# A nanobody loop against prefoldin subunit 6

The surface this nanobody covered on prefoldin subunit 6, from Wallemia, brought together two helical stretches and the edge of a beta strand, with hydrophobic and charged side chains close together. Every structure and every change in binding described here was predicted by computer, and none was measured.

The target: MDTEYQQLTQNLDNLVEVRQKLQVQFNENNQVKDEFNKLTPNNTIYKLVGPALVEQDQHESKLNVEKRLDFIKSEIDRTESEIESGQKTIQSIQQSISQQTQQESTE

The starting nanobody: QLQLVESGGGLVQAGGSMRLSCAASGFNGLDVLGWHRQAPGKQRELVAKIRLTTTYYDDSVKGRFTISRDNTKNTVYLQMNSLKVEDTAVYYCAALRGLLNLAVTYWGQGTQVTVSS

Folding the sequences together gives this model.
């Protein structure tokens, strides 16, 4: 019980950290999307590959940012569902401990 | 809101001086700002660039051209001294902004500089 509870609590903490990192990534990519929506055909997008800048197609780059945002959003949603499930499991364990403690006190 | 607007081009005699200005609305000191030029029949080439206090000059203009930036006006300047006929070109203000692992270039409309002998 205590070891299982500690592992579940640690897993929940890890999930919260993952969720926060995903939110930072979402915010950063959303800023890229906003910048890309303001571009004209005269603007050029480059990708940093090691020390080099490699030209990217503007239309394809906009689609890729949208796809990346969709992926990050789905990862956030999945992580939030795992957090909710973990919280419910911990609550159930806490209720079991309270019932056991109360029964031992009357006995 | 990101905008590059050049001014100051025109006709000048060889040996003369000219100062180009570029209003760089929406850019800051972390963006790379600079000047490129395109002579007739040639490809556009980098002339000078500045980020924060770091500058770069093409070998063909070192010692004659000076790039500077007024952060309070968001304006970048190109002071061109000892002008030569081969400096004749359309000069473009340019900016490079980093976005995660990407970078985006921005261009002005260009200003003609003609150096007569």
């Amino acid at each position: 019980m205590d070891t299982e509870y500690q592992q579940l609590t640690q897993n929940l903490d890890n999930l919260v950290e993952v969720r926060q990192k995903l939110q930072v990534q979402f915010n950063e990519n959303n800023q890229v999307k906003d910048e890309f929506n303001k571009l004209t055909p005269n603007n050029t997008i480059y990708k940093l590959v090691g020390p080099a800048l490699v030209e990217q197609d503007q239309h394809e780059s906009k689609l890729n940012v949208e796809k990346r945002l969709d992926f990050i959003k789905s990862e956030i949603d999945r992580t939030e569902s795992e957090i909710e499930s973990g919280q419910k499991t911990i609550q159930s364990i806490q209720q079991s401990i309270s019932q056991q403690t109360q029964q031992e006190s009357t006995e | 809101q990101l905008q590059l607007v050049e001014s100051g081009g025109g006709l000048v005699q060889a040996g003369g001086s000219m100062r180009l200005s570029c209003a760089a609305s929406g850019f800051n000191g972390l963006d790379v700002l600079g000047w490129h030029r395109q002579a007739p029949g040639k490809q556009r080439e980098l002339v000078a660039k500045i980020r924060l206090t770091t500058t770069y000059y093409d070998d063909s203009v070192k010692g004659r051209f000076t790039i500077s930036r007024d952060n309070t006006k968001n304006t970048v300047y190109l002071q061109m001294n000892s002008l030569k006929v081969e400096d004749t070109a359309v000069y473009y203000c340019a900016a490079l902004r980093g976005l995660l692992n990407l970078a985006v270039t921005y261009w002005g409309q260009g200003t003609q500089v003609t150096v007569s002998s």

Residues were numbered sequentially along each chain, without an antibody scheme. The binder worked mainly through its CDR3 loop, where all the mutations fell, at positions 96 to 106. That loop met helical target residues such as V32, E35 and F36, and paired its backbone with the target strand from T44 to L48. Each round was compared with the current lead, initially the starting design.

## The strand edge

Round 1 combined T105I and Y106R. Binder T105 had hydrogen-bonded to target N43 and T44 and rested on Y46, while binder Y106 had bonded to E35 and touched L39 and N43. The pair ranked worse. No reliable binding geometry emerged, and neither mutation could be blamed alone.

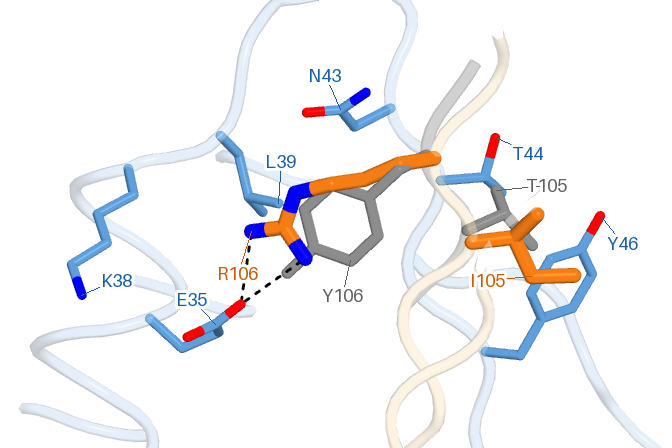
T105I and Y106R near target E35, L39, T44 and Y46, with old side chains gray, new ones orange and target residues blue. Only one of the repeated predictions is pictured each time, with dashes for its possible hydrogen bonds; the discussion ignores those that don't recur across predictions.

Round 2 tried N101D, at a residue whose backbone paired with target L48, and T105E, beside target Y46. This ranked better and became the current lead. Both positions kept their strand pairing, E105 hydrogen-bonded to Y46, and binder L96 settled against the same ring. Glutamate's reach to the tyrosine may have helped, though the mutations were not separated.

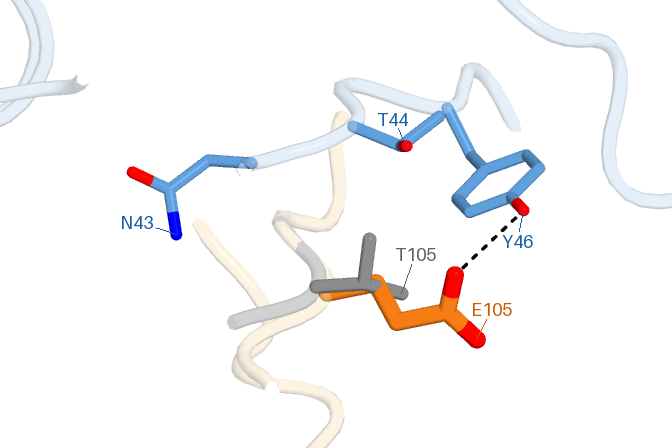
T105E beside target N43, T44 and Y46.

## Around target E35 and L39

In round 3, R97A removed the arginine that formed a salt bridge with target E35. It was computed to be strongly unfavorable, leaving no dependable pose. Alanine had neither the charge nor the reach for what was probably an anchoring interaction.

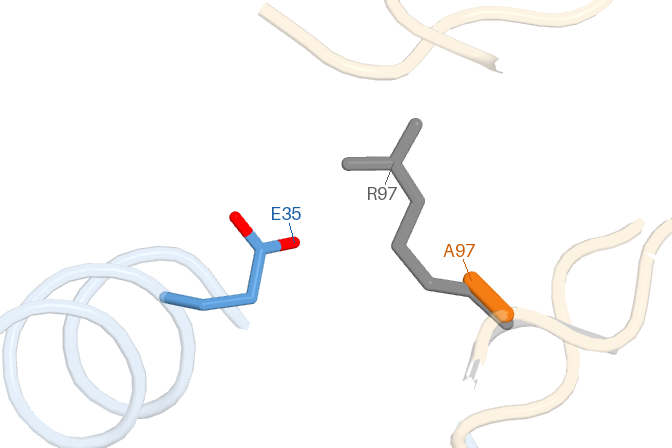
R97A opposite target E35.

Round 4, Y106N, replaced the tyrosine that bonded to target E35 and lay against L39 and N43. The variant ranked far worse and could not be placed with confidence. Asparagine was likely too short to supply both the packing and the hydrogen bond.

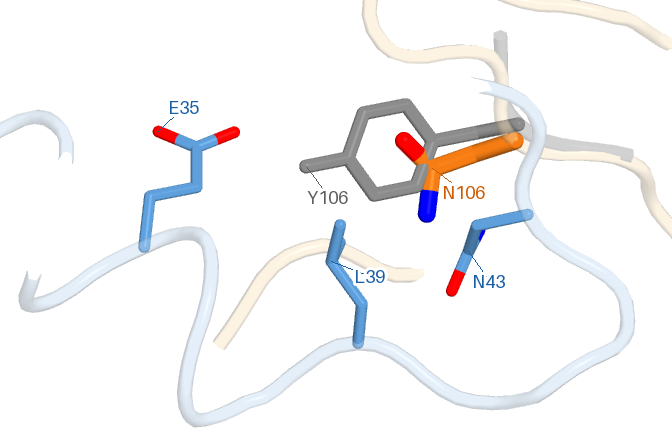
Y106N, laid onto the earlier design's pose, near target E35, L39 and N43.

Round 5 changed that tyrosine again, as Y106T, while L96V shortened a contact with target Y46. The result ranked far worse, with an uncertain pose. Losing the aromatic ring was a plausible cause, given round 4, but L96V may have contributed.

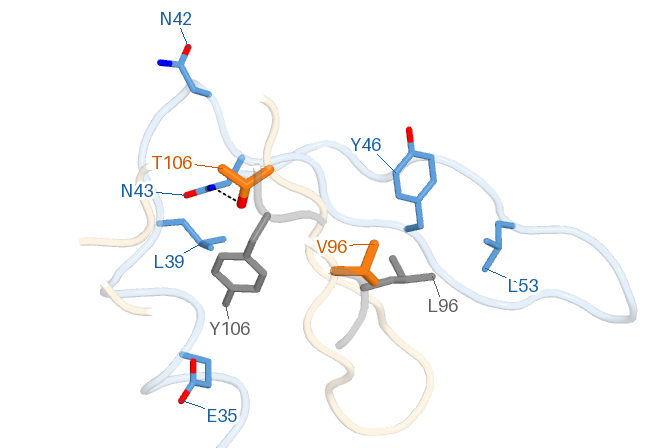
Y106T and L96V with target E35, L39 and Y46.

Round 6 paired D101E, at the backbone link to target L48, with V104Y, at a valine touching L39. Together they were computed to be highly unfavorable. No convincing complex was predicted, so crowding by the bulky tyrosine was only a guess.

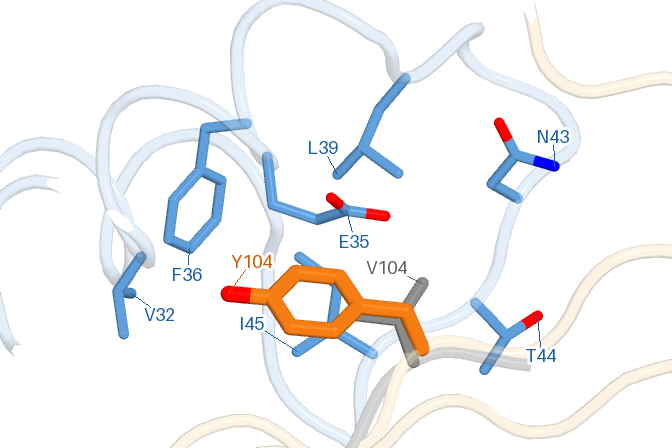
V104Y among target E35, F36, L39 and I45.

## Between the strand and the helices

Round 7 combined D101E, still opposite target L48, with G98R, at a glycine lacking any steady contact. The pair ranked better and took over as the current lead. Binder R98 leaned on L48, while E101 kept its backbone bond and formed a salt bridge with target R68. Either contact might have helped. Since E101 was tolerated here, V104Y became the likelier problem in round 6.

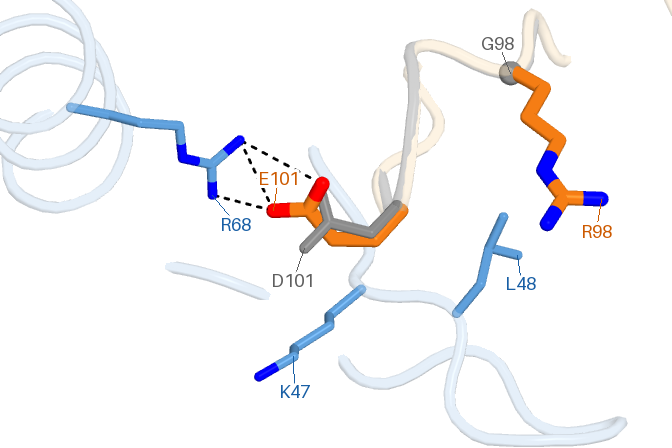
D101E and G98R near target K47, L48 and R68.

In round 8, L100G stripped away a side chain covering target E28, N29 and V32. It ranked worse. Glycine only grazed L48, and the bridge from binder E101 to R68 disappeared, suggesting that the leucine both covered the helix and steadied its neighbor.

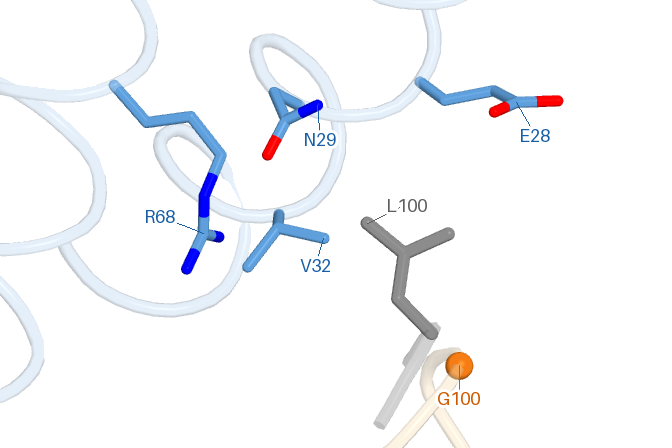
L100G with target E28, N29, V32 and R68.

Round 9, L102E, put a charge where leucine had touched target F36, I45 and K47. The ranking was essentially unchanged, and the current lead stayed. Glutamate still met F36 and I45 and added a salt bridge to R68, perhaps offsetting the cost of placing a charge among hydrophobic groups.

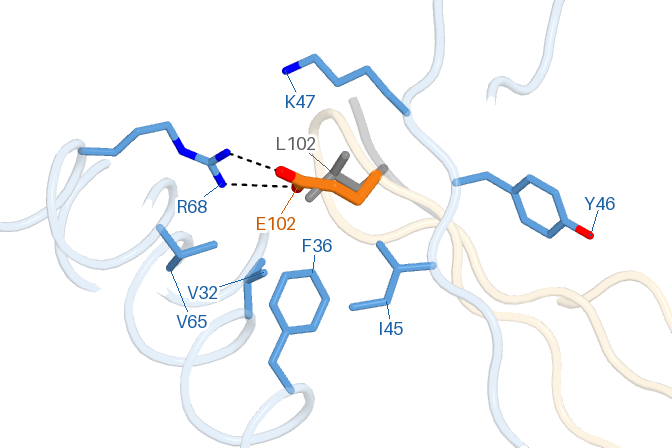
L102E near target F36, I45, K47 and R68.

Round 10 brought L99D, at a leucine resting on target E35, and E105L, at the glutamate bonded to Y46. This ranked far worse. Binder D99 touched V32 but sat near the like charge of E35, and L105 kept its backbone bonds while losing the hydrogen bond to Y46. Repulsion and the missing bond could both have mattered.

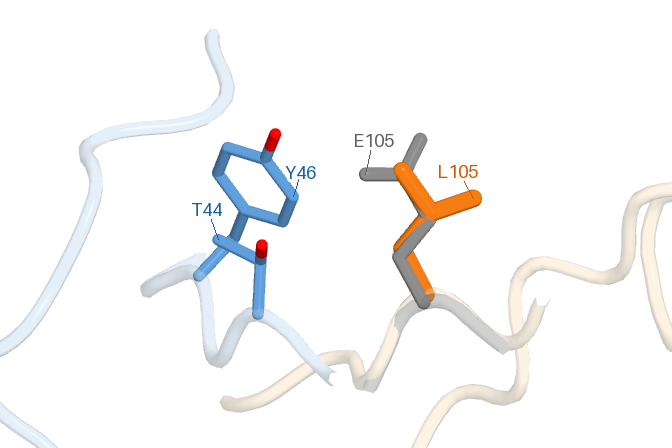
E105L beside target T44 and Y46.

Round 11 joined L100R, at the contact with target E28, N29 and V32, to A103W, whose position paired with the backbone of Y46. The combination was computed to be about neutral and was not kept. Binder W103 reached target L53, but R100, still on N29 and V32, approached the positive R68, and binder E101 lost its backbone bond to L48. Gains and losses may have cancelled.

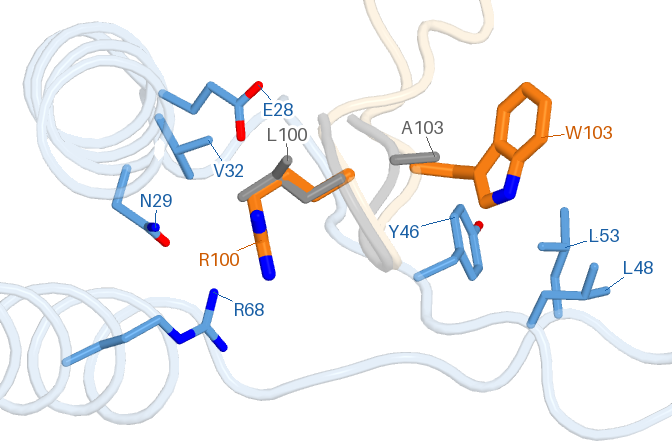
L100R and A103W with target N29, V32, Y46, L53 and R68.

## The face around target F36

Round 12 made L102I, against target F36, I45 and K47, and V104H, against F36 and L39. The variant ranked far worse and had no well-defined placement. Altered branching at 102 or a larger, more polar ring at 104 might have spoiled the fit.

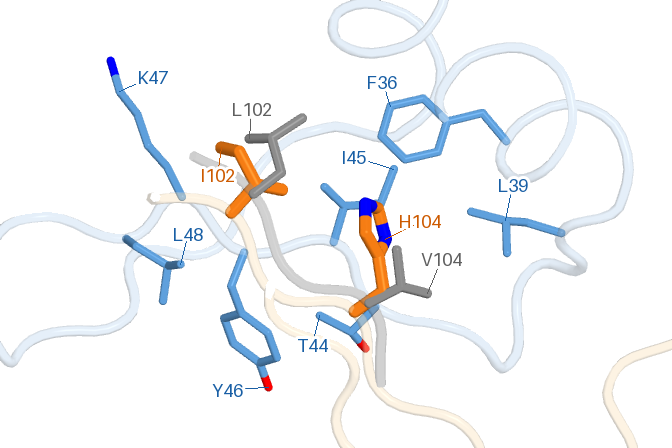
L102I and V104H, laid onto the earlier design's pose, near target F36, L39 and I45.

In round 13, R97D and L99F changed the arginine bridging to target E35 and the leucine lying against it. They were computed to be very unfavorable, with no trustworthy pose. An acid facing E35 would be expected to repel it, although the phenylalanine's share remained unknown.

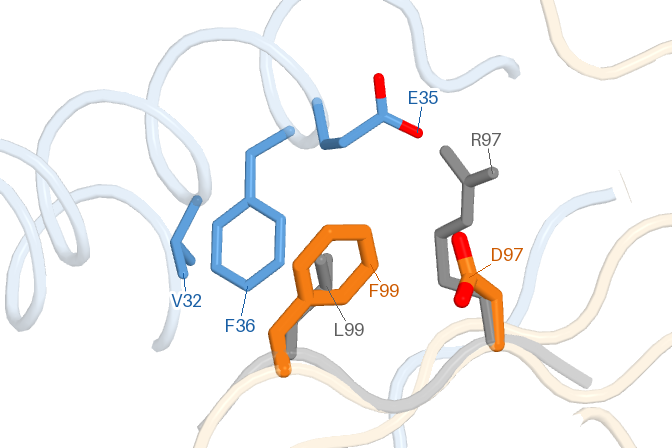
L99F and R97D beside target V32, E35 and F36.

Round 14, V104L, modestly enlarged the side chain on target F36 and L39. It ranked worse. Leucine kept F36 but traded L39 for E35, and binder L100 slipped off N29. The site apparently suited valine's compact shape.

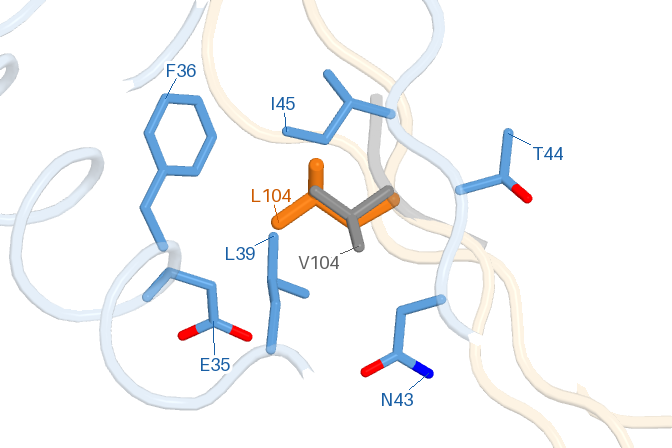
V104L among target E35, F36 and L39.

Round 15 used R97N and R98G, removing the arginines that met target E35 and L48, respectively. The design ranked far worse, and its binding geometry was unresolved. This fitted the earlier losses of R97 without isolating the role of R98.

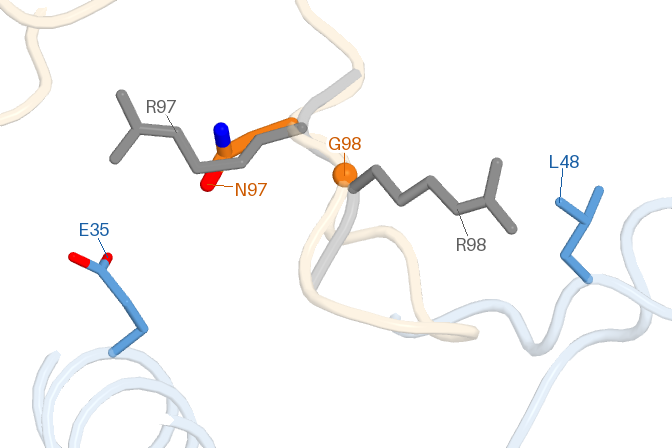
R97N and R98G with target E35 and L48.

Round 16 combined L100S, over target E28, N29 and V32, with L102I, over F36, I45 and K47. It was computed to be strongly unfavorable. Serine merely brushed L48, isoleucine lost I45, and binder E101 no longer bridged to R68. Thinner packing at both sites was a plausible explanation.

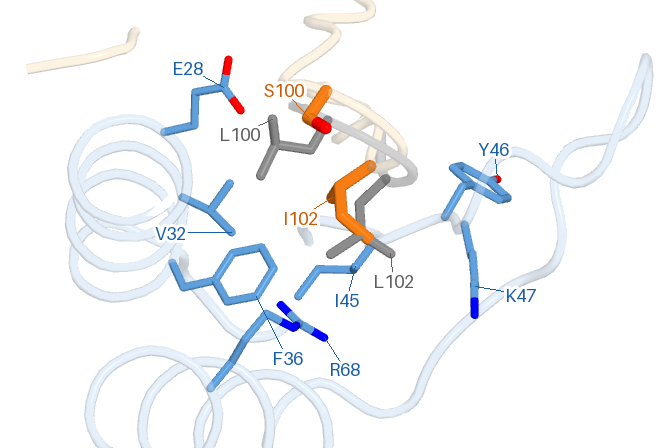
L102I and L100S near target V32, F36, I45 and R68.

In round 17, L99N put a neutral, polar side chain in place of the leucine on target E35. This ranked far worse. Asparagine touched V32, but binder R97 lost its salt bridge and L100 left N29 and V32. The leucine seemed to help hold this stretch against the helix.

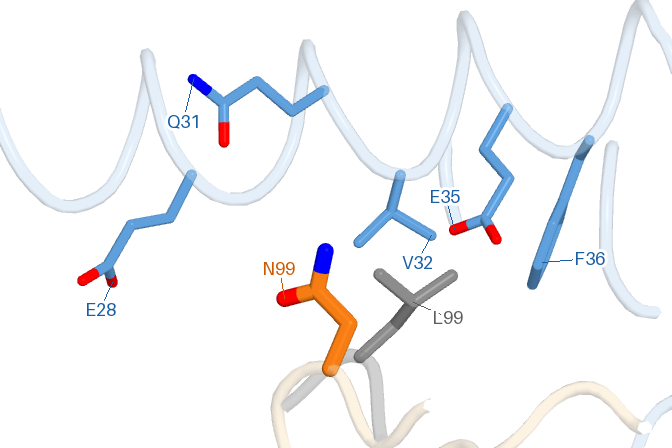
L99N beside target V32, E35 and F36.

Round 18, L102Y, introduced an aromatic ring where leucine met target F36, I45 and K47. It ranked better and became the current lead. Tyrosine retained those contacts and reached V65, while binder L99 gained V32 and F36. The ring probably filled the space between strand and helices more completely.

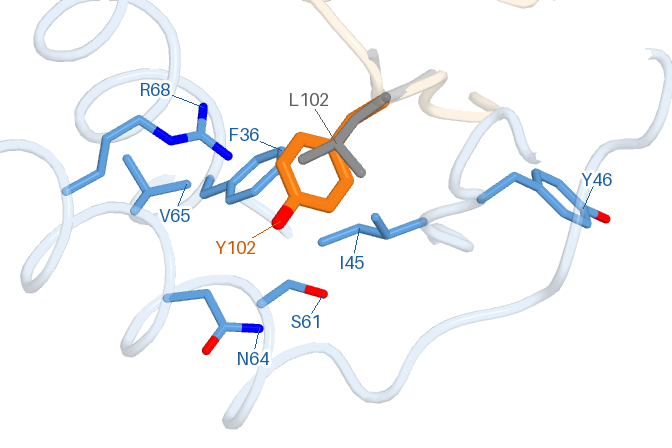
L102Y among target F36, I45, V65 and R68.

Round 19, V104D, placed an acid at the valine touching target F36 and L39. It was computed to be highly unfavorable. Aspartate kept both contacts but lay close to E35, so it likely paid for both charge repulsion and partial burial.

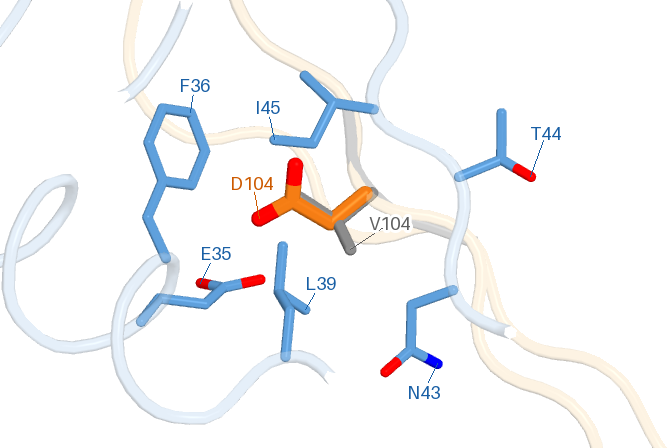
V104D near target E35, F36 and L39.

## The whole interface

The best design was the one from round 18, carrying G98R, N101E (by way of aspartate), L102Y and T105E. It ranked far better than the start, and its interface was predicted with confidence.

Its sequence: QLQLVESGGGLVQAGGSMRLSCAASGFNGLDVLGWHRQAPGKQRELVAKIRLTTTYYDDSVKGRFTISRDNTKNTVYLQMNSLKVEDTAVYYCAALRRLLEYAVEYWGQGTQVTVSS

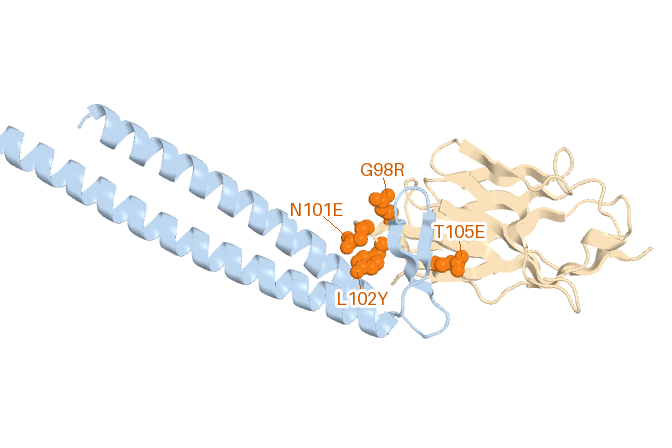
The final complex, with the target pale blue, the binder pale orange and side chains that differ from the start as orange spheres.

What did this target want from a binder? The predictions favored a CDR3 whose backbone at 101, 103 and 105 paired with target L48, Y46 and T44. Around that pairing, they favored arginine at 97 and tyrosine at 106 to engage target E35, leucines at 99 and 100 to cover the helix, and a compact valine at 104 against F36 and L39. Tyrosine at 102, reaching target V65, was the one gain traced to a single mutation. Arginine at 98 on target L48, glutamate at 101 facing R68 and glutamate at 105 bonded to Y46 each arrived as part of a favorable pair.

The predictions argued against replacing binder R97 or Y106, putting acids near target E35, exchanging the leucines at 99 and 100 for small polar residues or glycine, and adding bulk at 104.